# A nanobody at the surface of a YodL-like protein

The surface this nanobody covers, on a YodL-like protein from Bacillales, is built mostly from loops and helices, with exposed phenylalanines among polar and charged side chains. Every structure and binding effect described here is computed, not measured.

Target sequence, possibly one domain of the protein: MLKELTRIKRREYDVTIFQTPEFRGKKGFQQVYRLNVEALTHEECLESVFRKFNVHDRIPGDFDGRFISTGDILYIDEGRRGQFYYQLKPGGWEEVNRIHIR

Starting nanobody: EVQLVESGGGLVQPGGSLTLSCAASGFTIDNYRLAWYRQAPGKKRELVAGINGDSLTFYADSVKGRFTISRDNAKNSVYLQMNSLRAEDTAVYYCAAFDASQTRRGPTKYWGQGTLVTVSS

Computed backbone of the complex, before any changes:
């Protein structure tokens, strides 16, 4: 057990960004971008994506969405380890059910 | 006419503090992402701190824990509290506003004229 805990390493997370068609919309989320993010944890991953898509000169040239803001959803696909949806709230990222992207 | 006007810059000793202010006119900041950038002589302009319309913040690693960005929509203003100042913080500081309601390809953006911060003994 202790050996396994000391071997924490960075992983490449498969992340999809969902946004509503209209600013501050509540439904009809669409995939606007997908990227791989290297991080130690989901928390680090989500924060890294938030920073990347909120600094105008750091956003990928092929991204055609809005700055990531409250209401947007990040999906992390870990395959057999699970599928995780996080919605940005005023207090930070909150894990939500897949139904929220409808 | 749209303006962002920075104030609060000046000369300060290492370890000191300053508060920068940026007052917006000609638009309301409510749906804008606001940021402070800085540029030292001979260097590229770099992000210092940003704050979105819901007051979620992000910082450059070099200032995290020392600087705090905040906004006051009622006063149409954004602030940067700078603590534990170092010589490398010497730069012209710029306020910037980006319309968060638009996509990345065409966001309206505004820049202030800058305020000089000098950290020296």
């Amino acid at each position: 057990m202790l050996k396994e805990l000391t071997r924490i390493k960075r992983r490449e997370y498969d992340v999809t960004i969902f946004q509503t068609p209209e600013f501050r919309g509540k439904k009809g989320f669409q995939q606007v971008y997908r990227l791989n993010v290297e991080a130690l944890t989901h928390e680090e991953c989500l924060e890294s994506v938030f920073r990347k898509f909120n600094v105008h000169d750091r956003i990928p040239g092929d991204f055609d969405g809005r700055f990531i803001s409250t209401g947007d959803i990040l999906y992390i696909d870990e395959g057999r380890r699970g599928q995780f949806y996080y919605q940005l709230k005023p207090g930070g990222w909150e894990e939500v059910n897949r139904i929220h992207i409808r | 006419e749209v303006q962002l006007v920075e104030s609060g810059g000046g000369l300060v000793q290492p370890g000191g503090s300053l508060t920068l202010s940026c007052a917006a006119s000609g638009f309301t900041i409510d749906n804008y992402r606001l940021a402070w950038y800085r540029q030292a002589p001979g260097k590229k302009r770099e992000l210092v701190a940003g704050i979105n319309g819901d007051s979620l913040t992000f910082y450059a690693d070099s200032v995290k824990g020392r600087f705090t960005i905040s906004r006051d929509n009622a006063k149409n203003s954004v602030y940067l509290q700078m603590n534990s100042l170092r010589a490398e913080d010497t730069a012209v500081y710029y306020c910037a506003a980006f319309d968060a309601s638009q996509t990345r390809r065409g966001p309206t953006k505004y820049w202030g004229q800058g305020t000089l911060v000098t950290v020296s003994s």

Numbering runs sequentially along each chain and follows no antibody scheme. All mutations are in the binder, and each trial is compared with the parent sequence, the best design up to that point.

## The CDR loops around target Phe23, Asn54 and Phe67

Trial 1. How does the Asp54Asn/Ala100Trp variant bind compared with the parent sequence?

Prediction: Far more weakly. Binder Asp54 forms a salt bridge with target Arg24 and a hydrogen bond with target Thr70, while binder Ala100 rests against target Phe23. The variant cannot be placed reliably. Lost charge, added bulk or both could be responsible.

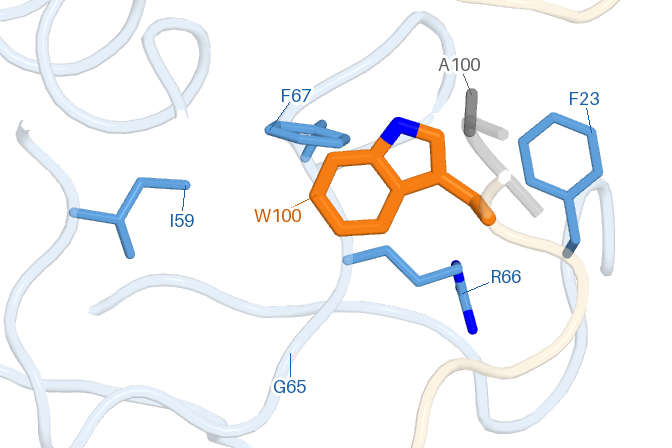
Ala100Trp is overlaid on the parent's pose, with the old side chain gray, the new one orange and target residues, including Phe23 and Phe67, blue. Dashes in these pictures mark polar contacts in a single prediction; a bond that most other predictions lack is treated as absent in the text.

Trial 2. Is Ser101Gly/Arg104Pro good or bad for binding?

Prediction: Neither. Glycine gives up most of serine's contact with target Phe23. Proline keeps arginine's packing against target Ile59 and Phe63, adds target Arg66 and Phe67, and trades a backbone hydrogen bond with target Gly65 for one with target His56. Gains and losses may cancel.

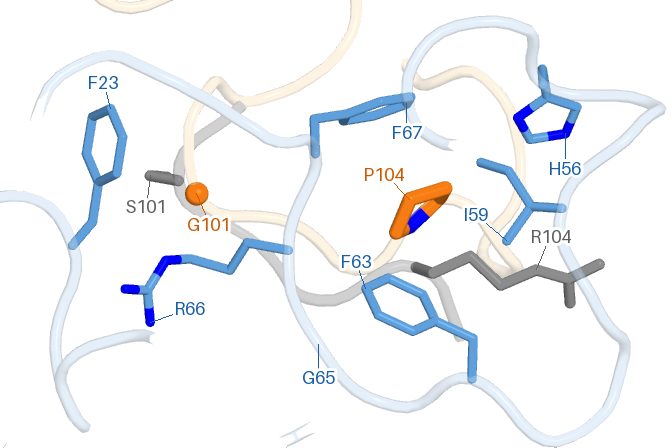
Ser101Gly/Arg104Pro is shown with target Phe23, His56, Ile59 and Phe63.

Trial 3. Would dropping Arg33Tyr from the panel mean missing a better binder?

Prediction: No, it binds about the same. Tyrosine loses arginine's hydrogen bond to the backbone of target Asn54 but still lies against target Asn54 and Phe67, suggesting that the bond is dispensable.

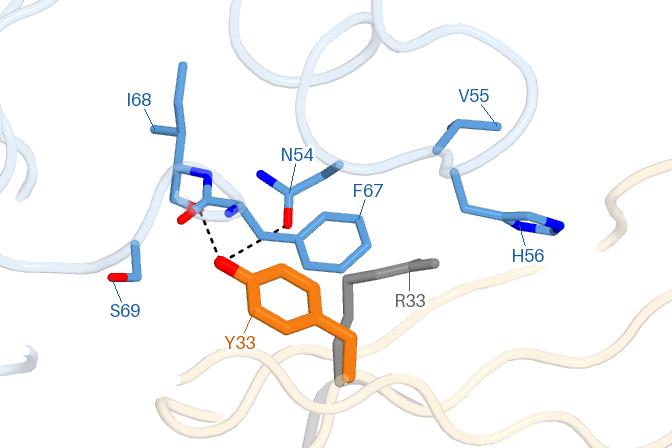
Arg33Tyr appears beside target Asn54 and Phe67.

Trial 4. In which direction does Phe98Asn push binding?

Prediction: Nowhere much. In CDR3, phenylalanine touches target His56 and Phe67, whereas the smaller, polar asparagine touches only the latter. The ring apparently contributes little.

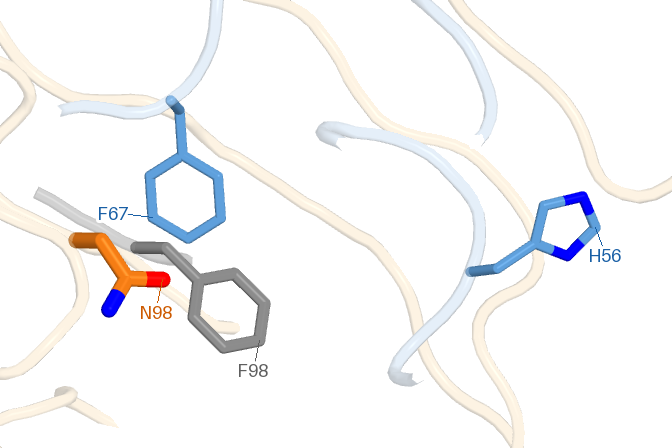
Phe98Asn is drawn with target His56 and Phe67.

Trial 5. How does Asp54Ser/Arg104Ser compare with the parent sequence?

Prediction: It binds more weakly, with no dependable placement on the target. Serine lacks both the charge that binder Asp54 offers target Arg24 and the long chain that binder Arg104 lays against target Ile59 and Phe63. Either loss could matter.

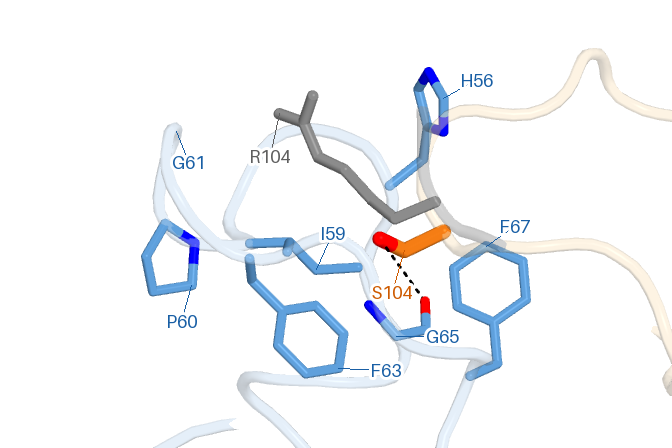
Arg104Ser is shown with target Ile59, Phe63 and Gly65.

Trial 6. Is Arg33Lys good or bad for binding?

Prediction: Neither good nor bad. Lysine, also long and positive, preserves the hydrogen bond to the backbone of target Asn54 and the packing against target Asn54 and Phe67.

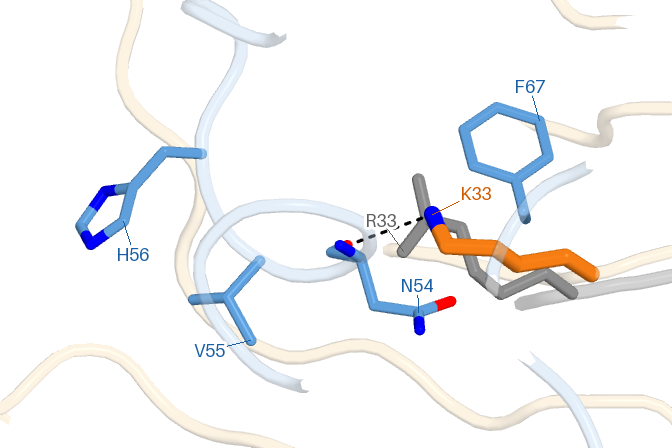
Arg33Lys appears with target Asn54 and Phe67.

## CDR3 and CDR1 on the target's aromatic patches

Trial 7. Would leaving out Thr57Val/Pro107Tyr mean overlooking a better binder?

Prediction: No, binding is about unchanged. Valine, like threonine, only grazes target Phe50. Where proline brushes target Phe67, tyrosine packs against target Phe67 and His56 and hydrogen-bonds to that histidine. These added contacts bring no evident benefit.

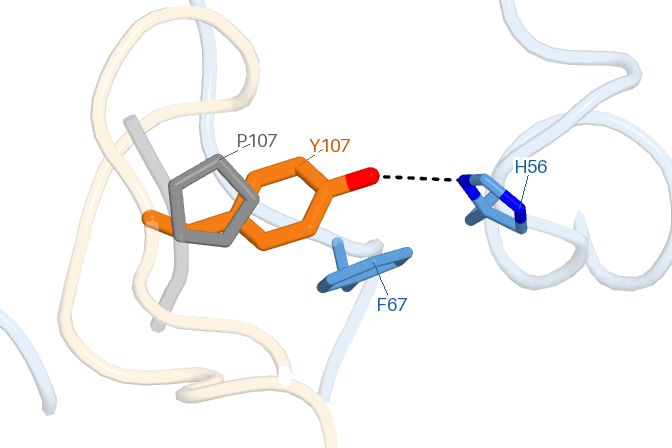
Pro107Tyr is drawn beside target His56 and Phe67.

Trial 8. Which way does Arg104Met move binding?

Prediction: Upward. Methionine retains the backbone hydrogen bond with target Gly65 and extends the packing from target Ile59 and Phe63 to target Arg66 and Phe67. A flexible, uncharged chain plausibly suits this largely hydrophobic patch. The variant becomes the parent sequence.

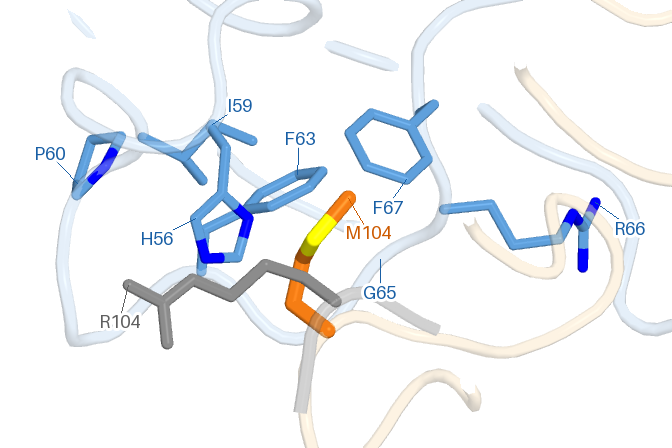
Arg104Met is shown among target Ile59, Phe63, Arg66 and Phe67.

Trial 9. How does the Arg33Phe variant bind relative to this parent sequence?

Prediction: Much more weakly. Arginine bonds to the backbone of target Asn54 and touches target Phe67; with phenylalanine, no convincing complex emerges. Ring size alone is an unlikely cause, since tyrosine is tolerated in trial 3. The missing hydroxyl or the different parent may matter, but the contacts do not settle it.

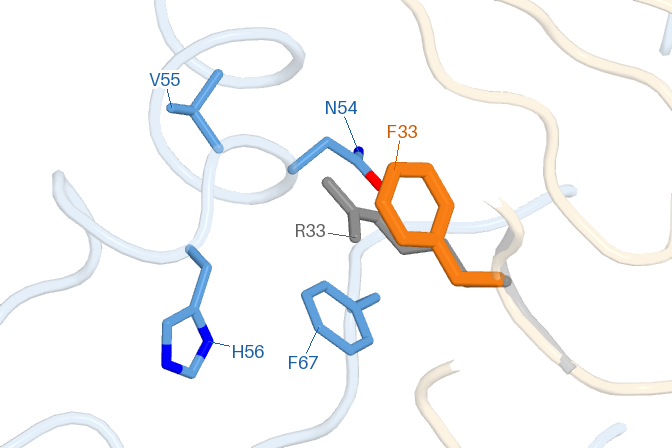
Arg33Phe is overlaid on the parent's pose near target Asn54 and Phe67.

Trial 10. Is Met104Lys good or bad for binding?

Prediction: Bad. Lysine keeps the backbone bond with target Gly65 and the contact with target Ile59, but loses target Phe63, Arg66 and Phe67. Poorer packing is a likelier cause than charge alone, as arginine is also positive and does reach target Phe63.

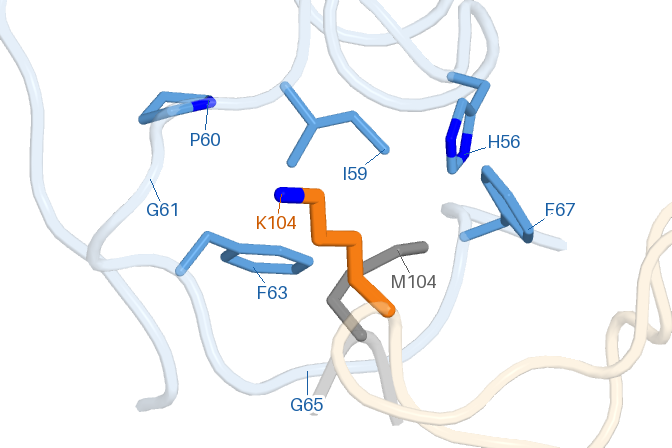
Met104Lys appears with target Ile59, Phe63 and Gly65.

Trial 11. If Asp30Leu/Ser101Tyr is dropped, is a better binder lost?

Prediction: No, binding declines sharply. Leucine loses aspartate's faint contact with target Arg24, while tyrosine, like serine, lies against target Phe23. Elsewhere, binder Asn31 leaves target Phe23, binder Leu56 leaves target Pro90, and binder Arg105 loses its salt bridge with target Asp64. The disturbance is widespread and cannot be assigned to one mutation.

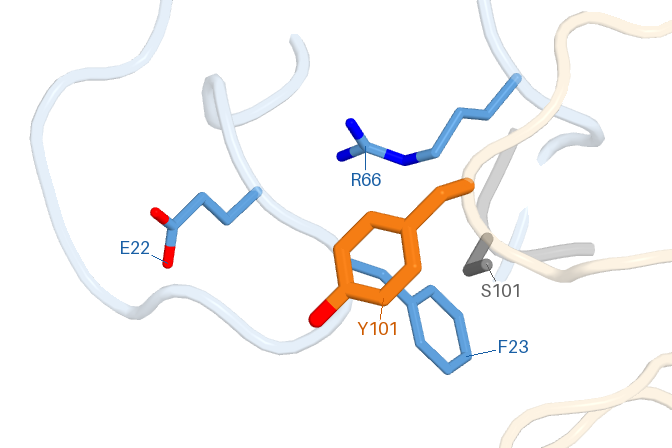
Ser101Tyr is drawn with target Glu22, Phe23 and Arg66.

## CDR2 near target Thr70, and CDR3 across the interface

Trial 12. In which direction does Gly53Ala/Met104Arg push binding?

Prediction: Upward. Glycine only skims target Arg24, and alanine adds a light touch on target Phe23. Arginine keeps methionine's contacts except with target Arg66, and hydrogen-bonds to the backbone of target Phe53.

This variant becomes the parent sequence. It differs from the start only by Gly53Ala, yet outranks the Met104 design, so the credit appears to belong to alanine. Its sparse contacts do not explain the gain; it may stiffen CDR2.

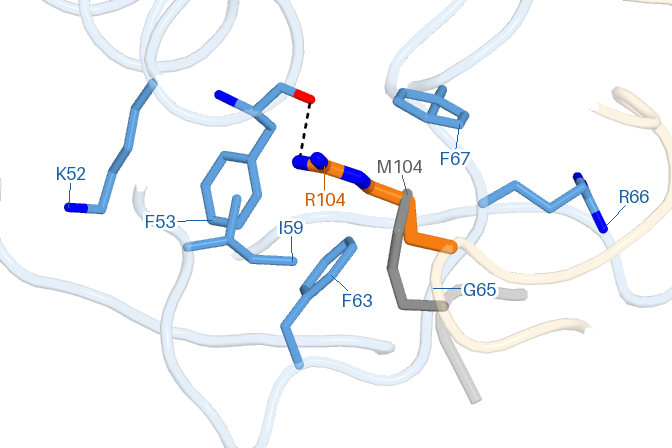
Met104Arg is shown with target Phe53, Ile59, Phe63 and Phe67.

Trial 13. How does Arg33Leu/Asn52Thr compare with the parent sequence?

Prediction: It binds more tightly. Leucine replaces arginine's hydrogen bond to target Asn54 with packing and stays against target Phe67. Threonine gives up asparagine's hydrogen bonds to target Ser69 and Thr70 and meets target Phe50. Meanwhile, binder Tyr37 gains a hydrogen bond to target Asp57, and binder Asp54 gains one to the backbone of target Thr70. Nonpolar packing may seat the loops better, though neither mutation is tested alone. Both are carried forward.

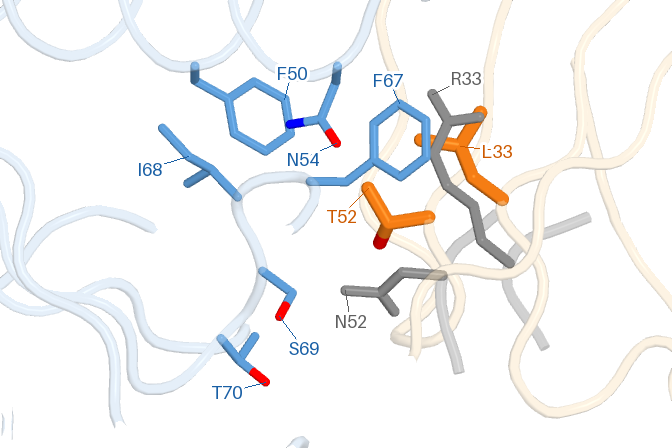
Arg33Leu/Asn52Thr appears with target Phe50, Asn54, Phe67 and Thr70.

Trial 14. Is Thr52Asp/Arg104Tyr good or bad for binding?

Prediction: Very bad. Aspartate leaves target Phe50 for target Ser69 and Thr70, while binder Asp54 loses its bond to that threonine's backbone. Tyrosine keeps arginine's contacts and adds target His56 and Phe67, but binder Tyr37 loses its bond to target Asp57. Neighboring aspartates may compete, or the rigid ring may shift the binder.

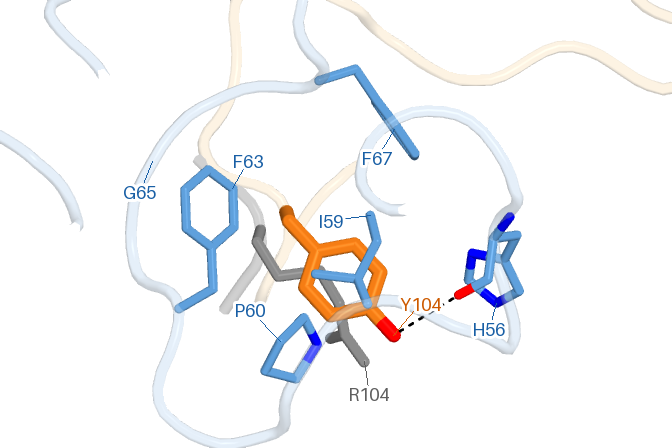
Arg104Tyr is drawn with target His56, Ile59, Phe63 and Phe67.

Trial 15. Would omitting Pro107Leu mean missing a better binder?

Prediction: Yes, it binds better. Proline has no consistent target contact in this parent, whereas leucine reaches target Phe67. That hydrophobic contact probably helps, even as binder Arg105 loses its salt bridge with target Asp64. Tyrosine reaches the same ring without benefit in trial 7, so shape or sequence context seems to matter too. Leu107 joins the parent sequence.

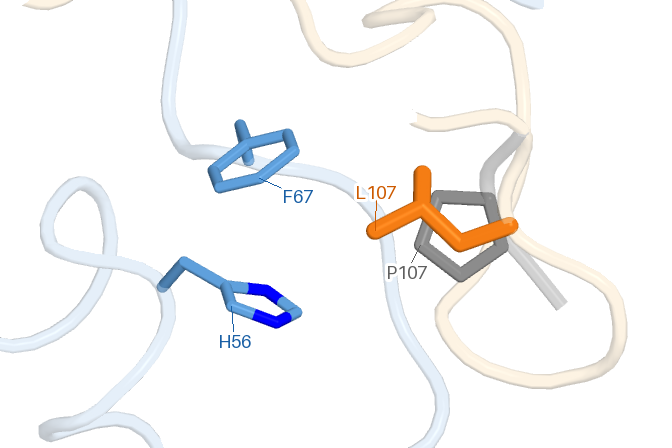
Pro107Leu is shown beside target His56 and Phe67.

Trial 16. Which way does Ser101Phe move binding?

Prediction: Downward. Phenylalanine touches target Phe23 as serine does, but binder Asn31 loses its contact with that ring, as in trial 11. Crowding is plausible. The lost contact cannot be the whole explanation, because it also disappears without net cost in trial 2.

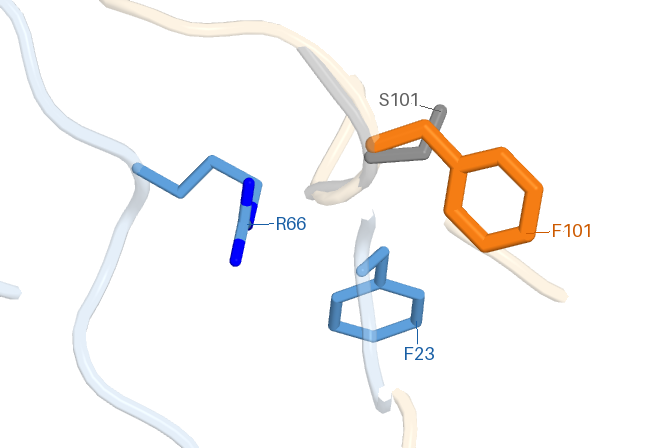
Ser101Phe appears with target Phe23 and Arg66.

## The whole interface

The best design is the variant from trial 15, which carries Arg33Leu/Asn52Thr/Gly53Ala/Pro107Leu relative to the start. It is predicted to bind far better than the starting nanobody, and its interface is modelled with confidence.

Its sequence: EVQLVESGGGLVQPGGSLTLSCAASGFTIDNYLLAWYRQAPGKKRELVAGITADSLTFYADSVKGRFTISRDNAKNSVYLQMNSLRAEDTAVYYCAAFDASQTRRGLTKYWGQGTLVTVSS

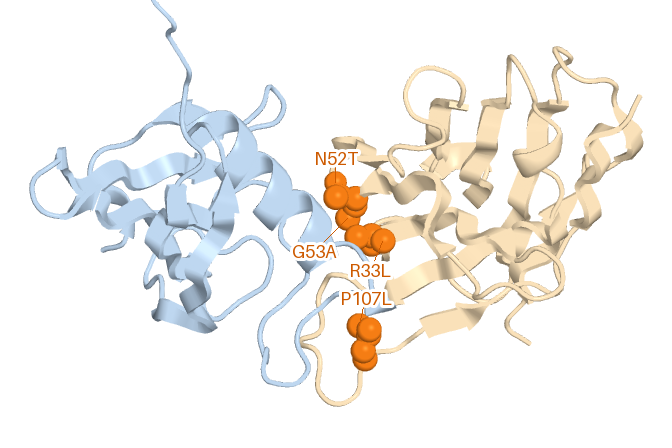
The final complex shows the target in pale blue and the binder in pale orange, with side chains that differ from the start as orange spheres.

The predictions favor moderately sized side chains against the target's exposed rings: binder Leu33 and Leu107 on target Phe67, and binder Thr52 on target Phe50, with alanine preferred to glycine at binder position 53. Binder position 104 appears to want a long, flexible chain, methionine or arginine, that reaches both target Ile59 and Phe63.

Binder Asp54, which hydrogen-bonds to target Thr70, looks worth keeping, although it is only ever replaced alongside another mutation. Binder Leu47, Leu56 and Phe58 cover a hydrophobic stretch comprising target Phe50, Val55, Leu88 and Pro90, but no trial tests them.

The predictions also favor keeping binder positions 100 and 101 small beside target Phe23, with the clearer evidence at 101. They argue against binder Phe33, Lys104 and the Asp52/Tyr104 pair, and against assuming that an extra hydrogen bond or a larger ring will improve the fit.